Client: The target is a NinX family phage protein from Pseudomonas.

Target sequence: MGQKAVGIEELEGWWIDYVVGQQVCDRKPHILWAAGGAGIIHLKFQERNSEAVEFHPSTRWADGGPLLEQFNISLKCDGVSGWTASVEGGKSWSDFFPLRAAMLALIASKIEGDCYIPTYK

Starting minibinder sequence: SYSFFDDYDEEDLDDYEFLLGEHFEEQLEQLEENGGSLEDYEEAVEYNVDVYQEIQRARARVRARQ

In silico complex, binder last:
């Protein structure tokens, strides 16, 4: 498999959604590649349906909100710097967007090293 | 070109193949609605055929290991 090792601070865009999917779902996340090489992440949650569905936890509250509750993710508005998120007992992570901060904090609570991202080519 | 199928099992490949078909249909609908060029259609077809072939190769490898 072609992979790229990146630190959590280097995650951006759909990479965040992919890594979150790896941590929260028993089945592998599926990547469908949009024009321009952006990935669209799909997950199959056993309890919800028999088909994989789009998964955008870093940009859609419907997808990310349940994870905040499930993993007890705290969010704080920092004013000028955006948002800071933390998981109980874990490091804080900041981003201009609240869901991105939350998902990065979630990833950091699960992974103690580099993240591995599939490469398009 | 799609090495990330290397650790997929047959259920994962079946799921992905279904998603690919749905994705392809959506691509075609968007091209029709937005007035896509012949090159746009050809690119979408070529991409989806390539990925479909990689799925079948991965499926064959999984079955050979069982």
């Amino acid at each position: 498999m072609g992979q790229k090792a990146v630190g959590i601070e280097e995650l951006e865009g759909w990479w965040i959604d992919y890594v979150v999917g790896q941590q929260v779902c028993d089945r592998k996340p599926h990547i469908l590649w949009a024009a321009g090489g952006a990935g669209i992440i799909h997950l199959k949650f056993q309890e919800r349906n028999s088909e994989a569905v789009e998964f955008h936890p870093s940009t859609r509250w419907a997808d990310g909100g349940p994870l905040l509750e499930q993993f007890n993710i705290s969010l704080k508005c920092d004013g000028v710097s955006g948002w800071t998120a933390s998981v109980e007992g874990g490091k804080s992570w900041s981003d201009f967007f609240p869901l991105r901060a939350a998902m990065l904090a979630l990833i950091a609570s699960k992974i103690e090293g580099d993240c591995y991202i599939p490469t398009y080519k | 070109s799609y090495s990330f199928f290397d650790d997929y099992d047959e259920e994962d490949l079946d799921d992905y193949e279904f998603l690919l078909g749905e994705h392809f249909e959506e691509q075609l609908e968007q091209l029709e609605e937005n007035g896509g060029s012949l090159e746009d259609y050809e690119e979408a077809v070529e991409y989806n055929v390539d990925v479909y072939q990689e799925i079948q190769r991965a499926r064959a490898r999984v079955r050979a290991r069982q």

Consultant: All structures and binding effects here are computed predictions, not measurements.

Client: What does Ser3Ala do to the binder?

Consultant: Predicted binding is stronger. The starting design has no reliable pose, whereas this one docks with loop residue Ala3 grazing the target's Met1. So faint a contact hardly explains the gain. This becomes the template, the design that further substitutions build on.

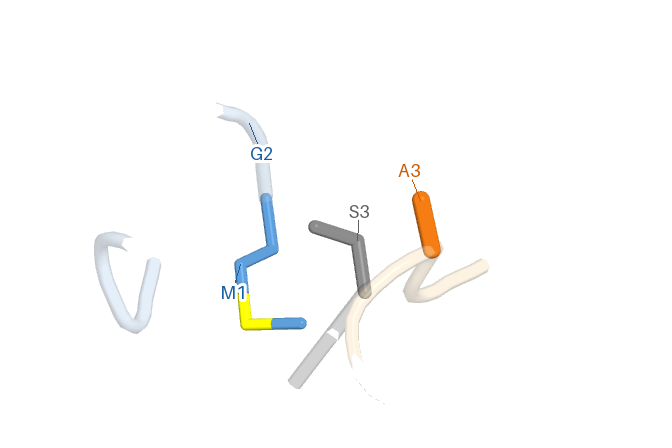
Ser3Ala near the target's Met1 and Gly2, with the old side chain gray, the new one orange and target residues blue. Throughout, dashed lines are the polar contacts of just the one model drawn; a bond that most other predictions lack is treated as absent in the text.

Client: And Phe5Tyr, in the same loop?

Consultant: The predicted effect is strongly negative. Phe5 has no lasting contact with the target, yet adding a hydroxyl leaves no dependable pose. The contacts don't reveal why.

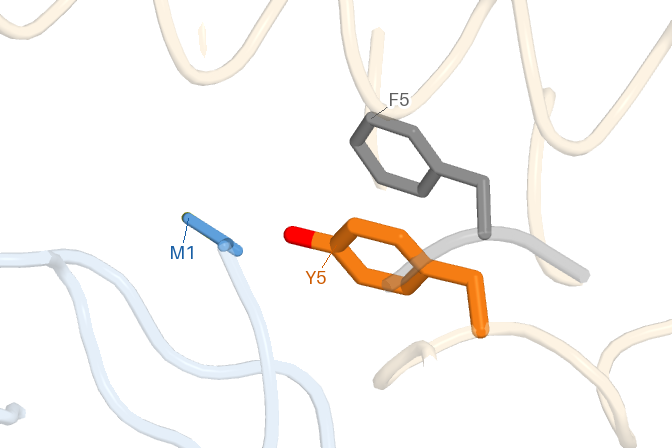
Phe5Tyr beside the target's Met1.

Client: What about Leu20Gly, in the first helix?

Consultant: It is predicted to be very damaging. Leu20 only brushes the target's Leu32, but with glycine the docking becomes uncertain. Glycine removes that nonpolar contact and may also destabilize the helix.

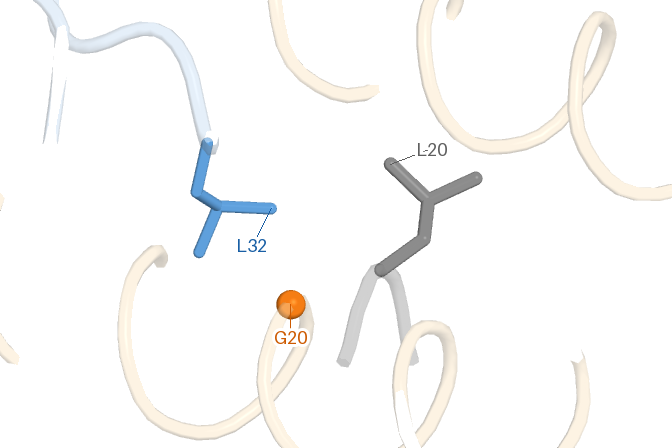
Leu20Gly with the target's Leu32.

Client: How does Asp7Glu fare?

Consultant: It is predicted to be tolerated, with no real change. Both loop residues rest against the target's Lys28. Asp7's backbone hydrogen bond to that lysine goes, while the binder's Tyr8 gains one to the backbone of the target's Pro29, perhaps compensating. The template keeps Asp7.

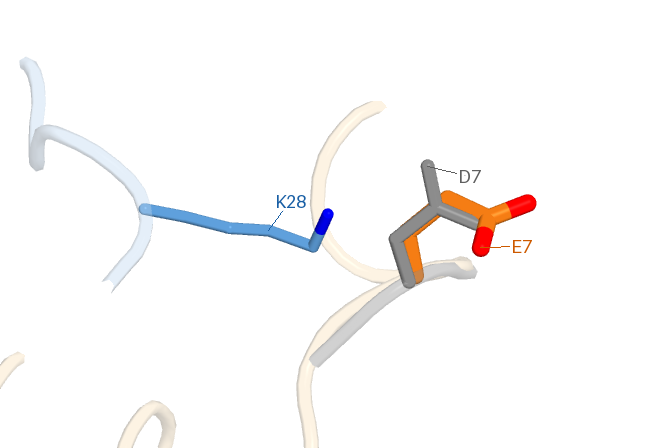
Asp7Glu with the target's Lys28.

Client: What happens with Asp15Leu?

Consultant: Predicted binding is far weaker. From the first helix, Asp15 lies against the target's His30 and Lys44, forming a salt bridge with the lysine. Leucine cannot pair with that charge, which may be why no convincing pose remains.

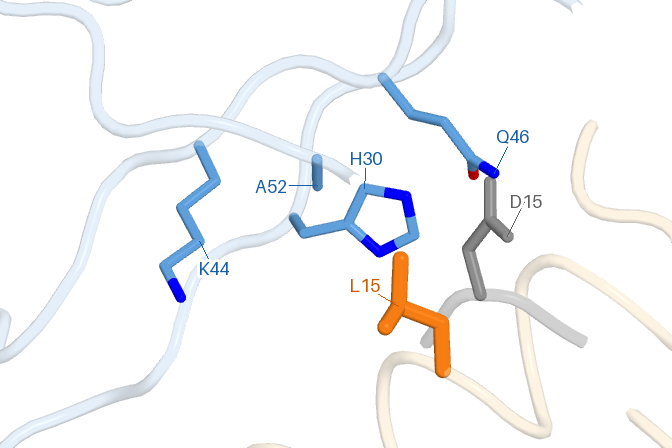
Asp15Leu among the target's His30, Lys44, Gln46 and Ala52.

Client: And Phe4Tyr?

Consultant: This variant is predicted to bind more tightly. Loop residue Phe4 sits against the target's Met1, Ile31 and Pro118. Tyrosine retains the Ile31 and Pro118 contacts and hydrogen bonds to the backbone of Pro29 and Ile31, presumably through its hydroxyl. The binder's Asp7 also gains a salt bridge with the target's Lys28. Tyr4 joins the template.

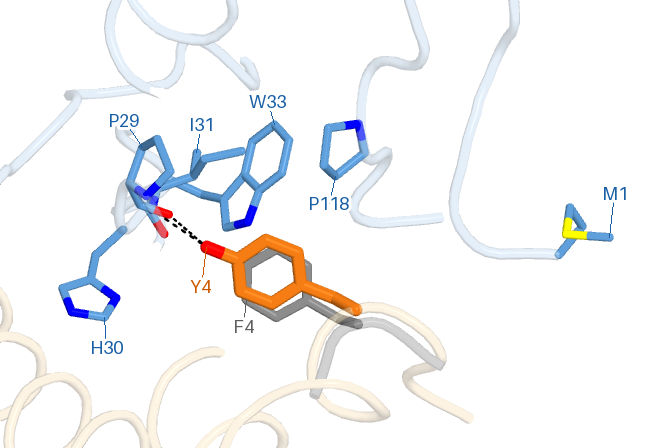
Phe4Tyr with the target's Met1, Pro29, Ile31 and Pro118.

Client: What about Tyr4Lys/Phe18Asn together?

Consultant: The predicted effect is severely negative, and no clear pose survives. Tyr4 supplies ring packing and hydrogen bonds, while Phe18, in the first helix, just skims the target's Glu51. Losing Tyr4 seems the likelier cause, but this trial cannot separate them.

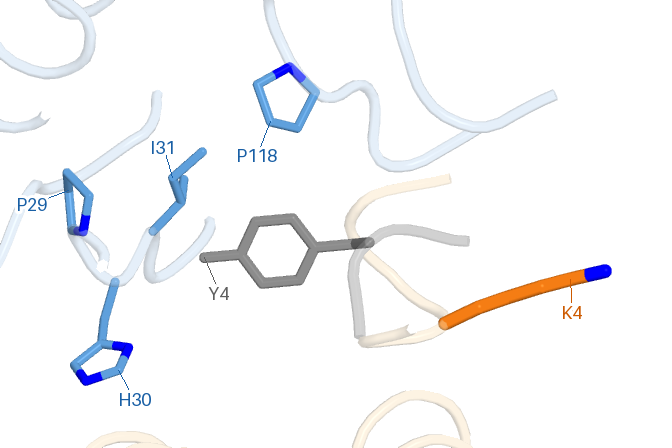
Tyr4Lys, laid onto the earlier design's pose, with the target's Pro29, His30, Ile31 and Pro118.

Client: What does Asp9Lys do?

Consultant: Predicted binding is weaker. Loop residue Asp9 forms a salt bridge with the target's Arg27, whereas lysine finds no stable partner and is probably repelled. The binder's Asp15 picks up Arg27, but its Glu11 loses a salt bridge with the target's Lys44.

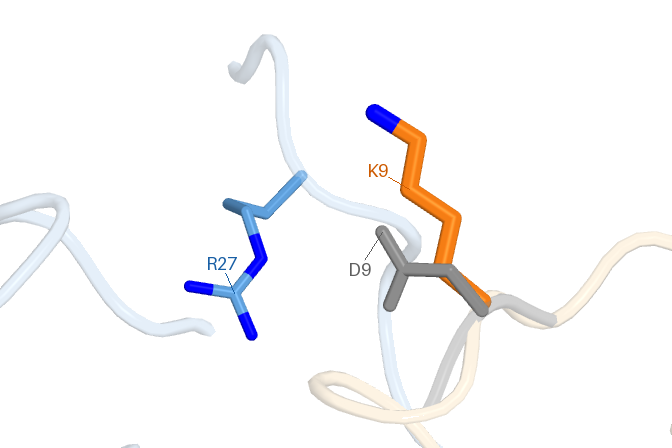
Asp9Lys near the target's Arg27.

Client: And Asp7Trp?

Consultant: It is predicted to be damaging. Tryptophan still leans on the target's Lys28 and makes a backbone hydrogen bond to it, but Asp7's salt bridge is gone. The target's Arg27 also switches from the binder's Asp9 to Asp15. Bulk apparently cannot replace charge here.

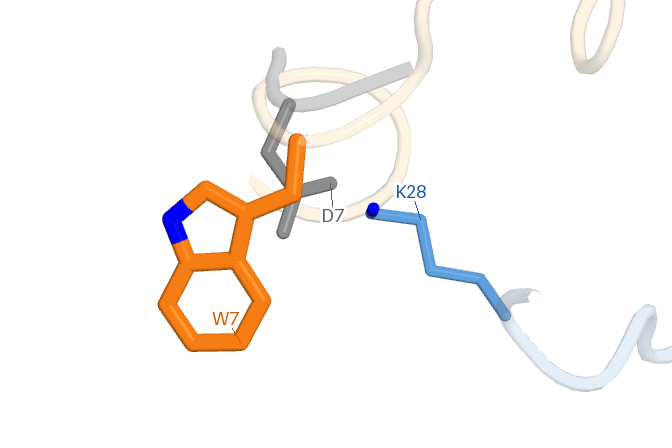
Asp7Trp against the target's Lys28.

Client: What about Tyr47Asn, in the second helix?

Consultant: Predicted binding is essentially unchanged. Tyr47 lies against the target's Tyr120, while asparagine only grazes Tyr120 and Lys121. That aromatic contact seems to add little in this template, which stays as it is.

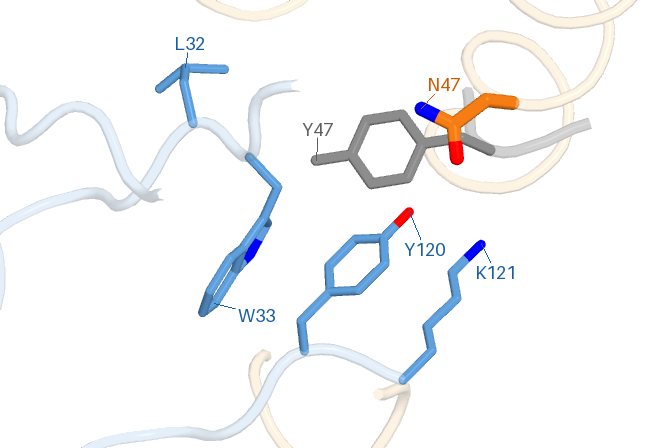
Tyr47Asn near the target's Trp33, Tyr120 and Lys121.

Client: How does Tyr2Phe/Leu19Arg fare?

Consultant: The pair is predicted to bind far more weakly, with no trustworthy pose. Loop residue Tyr2 hardly reaches the target's Tyr120, but Leu19, in the first helix, nestles among the target's His30, Leu32, His42 and Ala52. A long, charged arginine plausibly fits badly there, though neither substitution is isolated.

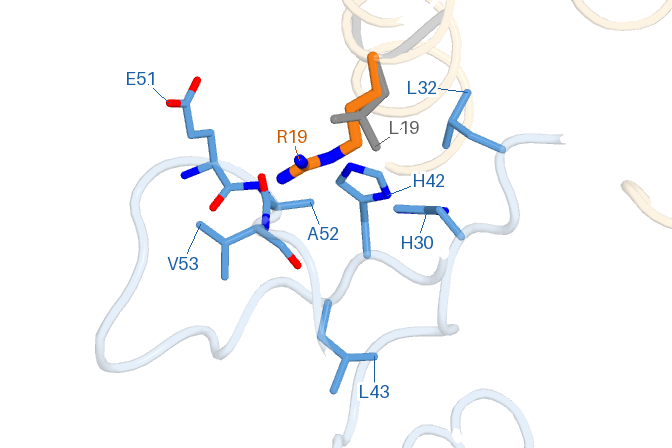
Leu19Arg, laid onto the earlier design's pose, among the target's His30, Leu32, His42 and Ala52.

Client: And Ala3Asp/Glu39Ala?

Consultant: The predicted effect is positive. Ala3 only brushes the target's Gly2, and Asp3 has no persistent contact; nor does position 39, in the second helix, before or after. Elsewhere, the binder's Tyr2 settles against the target's Gly2 and Gln3, and Tyr4 gains a backbone hydrogen bond to Lys28, while Asp12 and Asp15 leave the target's His30. The benefit looks indirect and cannot be assigned to either substitution. Both enter the template.

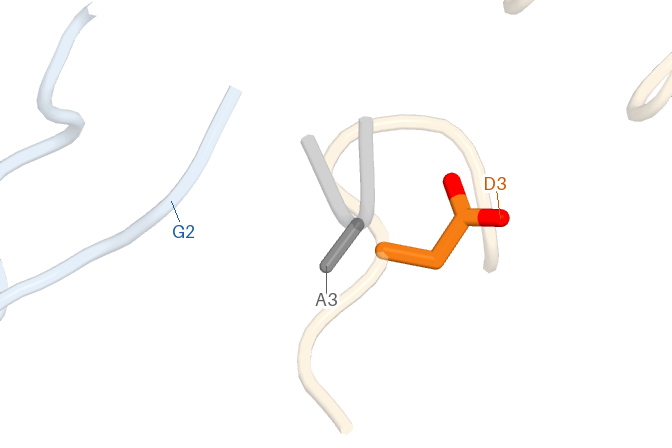
Ala3Asp near the target's Gly2.

Client: What happens with Tyr4Asp?

Consultant: Predicted binding is much weaker. Tyr4 touches the target's Met1, Lys28, Ile31 and Pro118 and hydrogen bonds to the backbone of Pro29 and Ile31. With aspartate there is no reliable pose, probably because a short, charged side chain can neither fill that space nor reach those backbone groups.

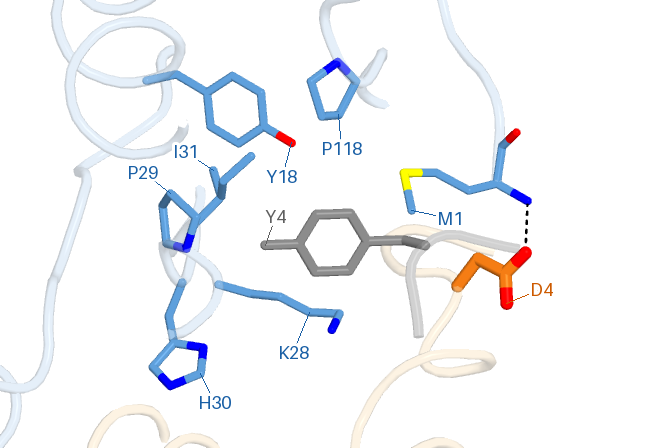
Tyr4Asp with the target's Met1, Lys28, Pro29, Ile31 and Pro118.

Client: And Asp15Glu?

Consultant: It is predicted to be advantageous. In this template, Asp15 engages only the target's Lys44. Glutamate keeps that salt bridge, adds another with Arg27, hydrogen bonds to His30 and rests on His30 and Ala52. The same charge with a longer reach seems to suit the site. The binder's Tyr4 also shifts, trading the target's Lys28 and Pro29 for Trp33. Glu15 goes into the template.

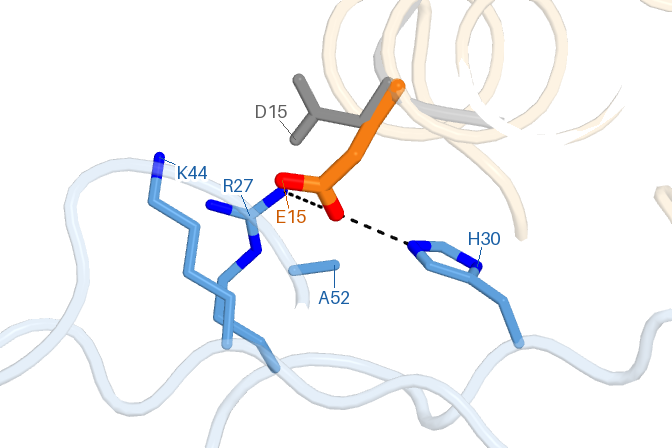
Asp15Glu with the target's Arg27, His30, Lys44 and Ala52.

Client: What does Glu11Ile do?

Consultant: The predicted effect is heavily negative. Glu11, in the first helix, lies along the target's Arg27 and forms a salt bridge with it. Isoleucine gives no credible pose, likely because it removes that charge pairing and, being branched near the backbone, suits a helix less well.

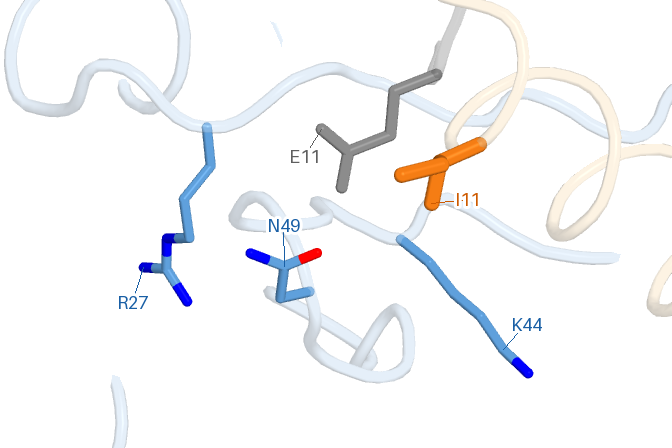
Glu11Ile near the target's Arg27, Lys44 and Asn49.

Client: What about Leu19Gln?

Consultant: This variant is predicted to bind much more weakly. Of Leu19's target partners, His30, Leu32, His42 and Ala52, glutamine keeps only Ala52. It instead touches Phe45 and hydrogen bonds to the backbone of Ser50 and Ala52. The binder's Tyr4, Asp7 and Glu15 lose contacts too, suggesting that a nonpolar side chain here holds the wider interface in place.

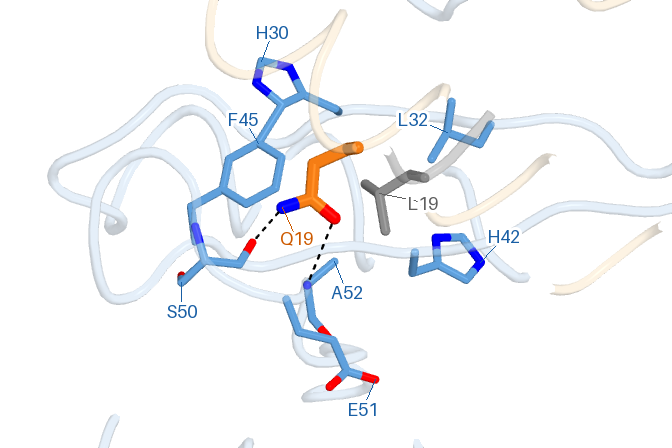
Leu19Gln with the target's His30, Leu32, His42, Phe45, Ser50 and Ala52.

Client: And Leu20Gly on the current template?

Consultant: Again it is predicted to be very damaging. Leu20 now rests against the target's Leu32, and glycine leaves the docking unresolved. Lost packing and a floppier helix could both contribute.

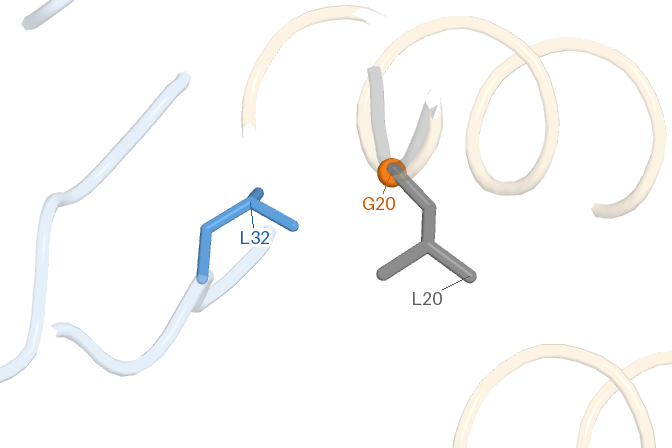
Leu20Gly, laid onto the earlier design's pose, with the target's Leu32.

Client: Which design comes out best overall?

Consultant: The template carrying Ser3Asp/Phe4Tyr/Asp15Glu/Glu39Ala. Its predicted binding is far stronger than the starting design's, and its interface is modelled with confidence.

Final sequence: SYDYFDDYDEEDLDEYEFLLGEHFEEQLEQLEENGGSLADYEEAVEYNVDVYQEIQRARARVRARQ

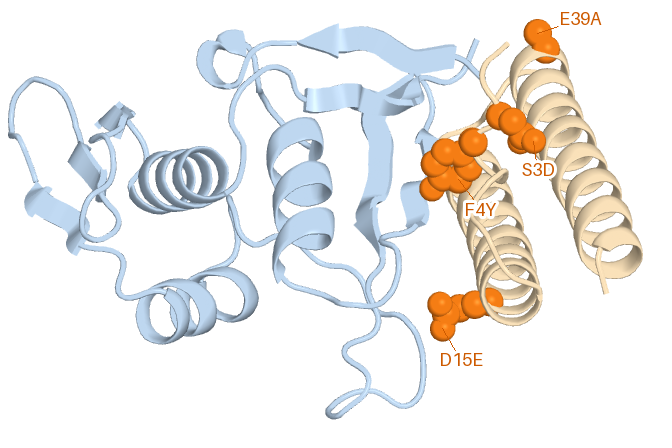
The final complex, with the target pale blue, the binder pale orange and side chains that differ from the start as orange spheres.

Client: So what does this target want from a binder?

Consultant: The predictions favor acidic side chains facing the target's Arg27, Lys28 and Lys44. The binder's Asp7, Glu11, Asp12 and Glu15 provide them, with glutamate preferred over aspartate at position 15.

They also favor tyrosine at binder position 4, where it packs among the target's Met1, Trp33 and Pro118 and hydrogen bonds to the Ile31 backbone. Leucines at binder positions 19 and 20 cover the target's Leu32. The binder's Tyr8, Tyr16 and His23 line the same stretch, from the target's His30 to Trp33, and Asp50 pairs with its Lys121, though these positions are untested. Binder position 47 appears more forgiving.

In the binder, the predictions argue against hydrophobic replacements for the acids at 7, 11 and 15, lysine at 9, a charged residue at 4, a polar one at 19 and glycine at 20. They also favor keeping Phe5, even though it makes no lasting contact with the target.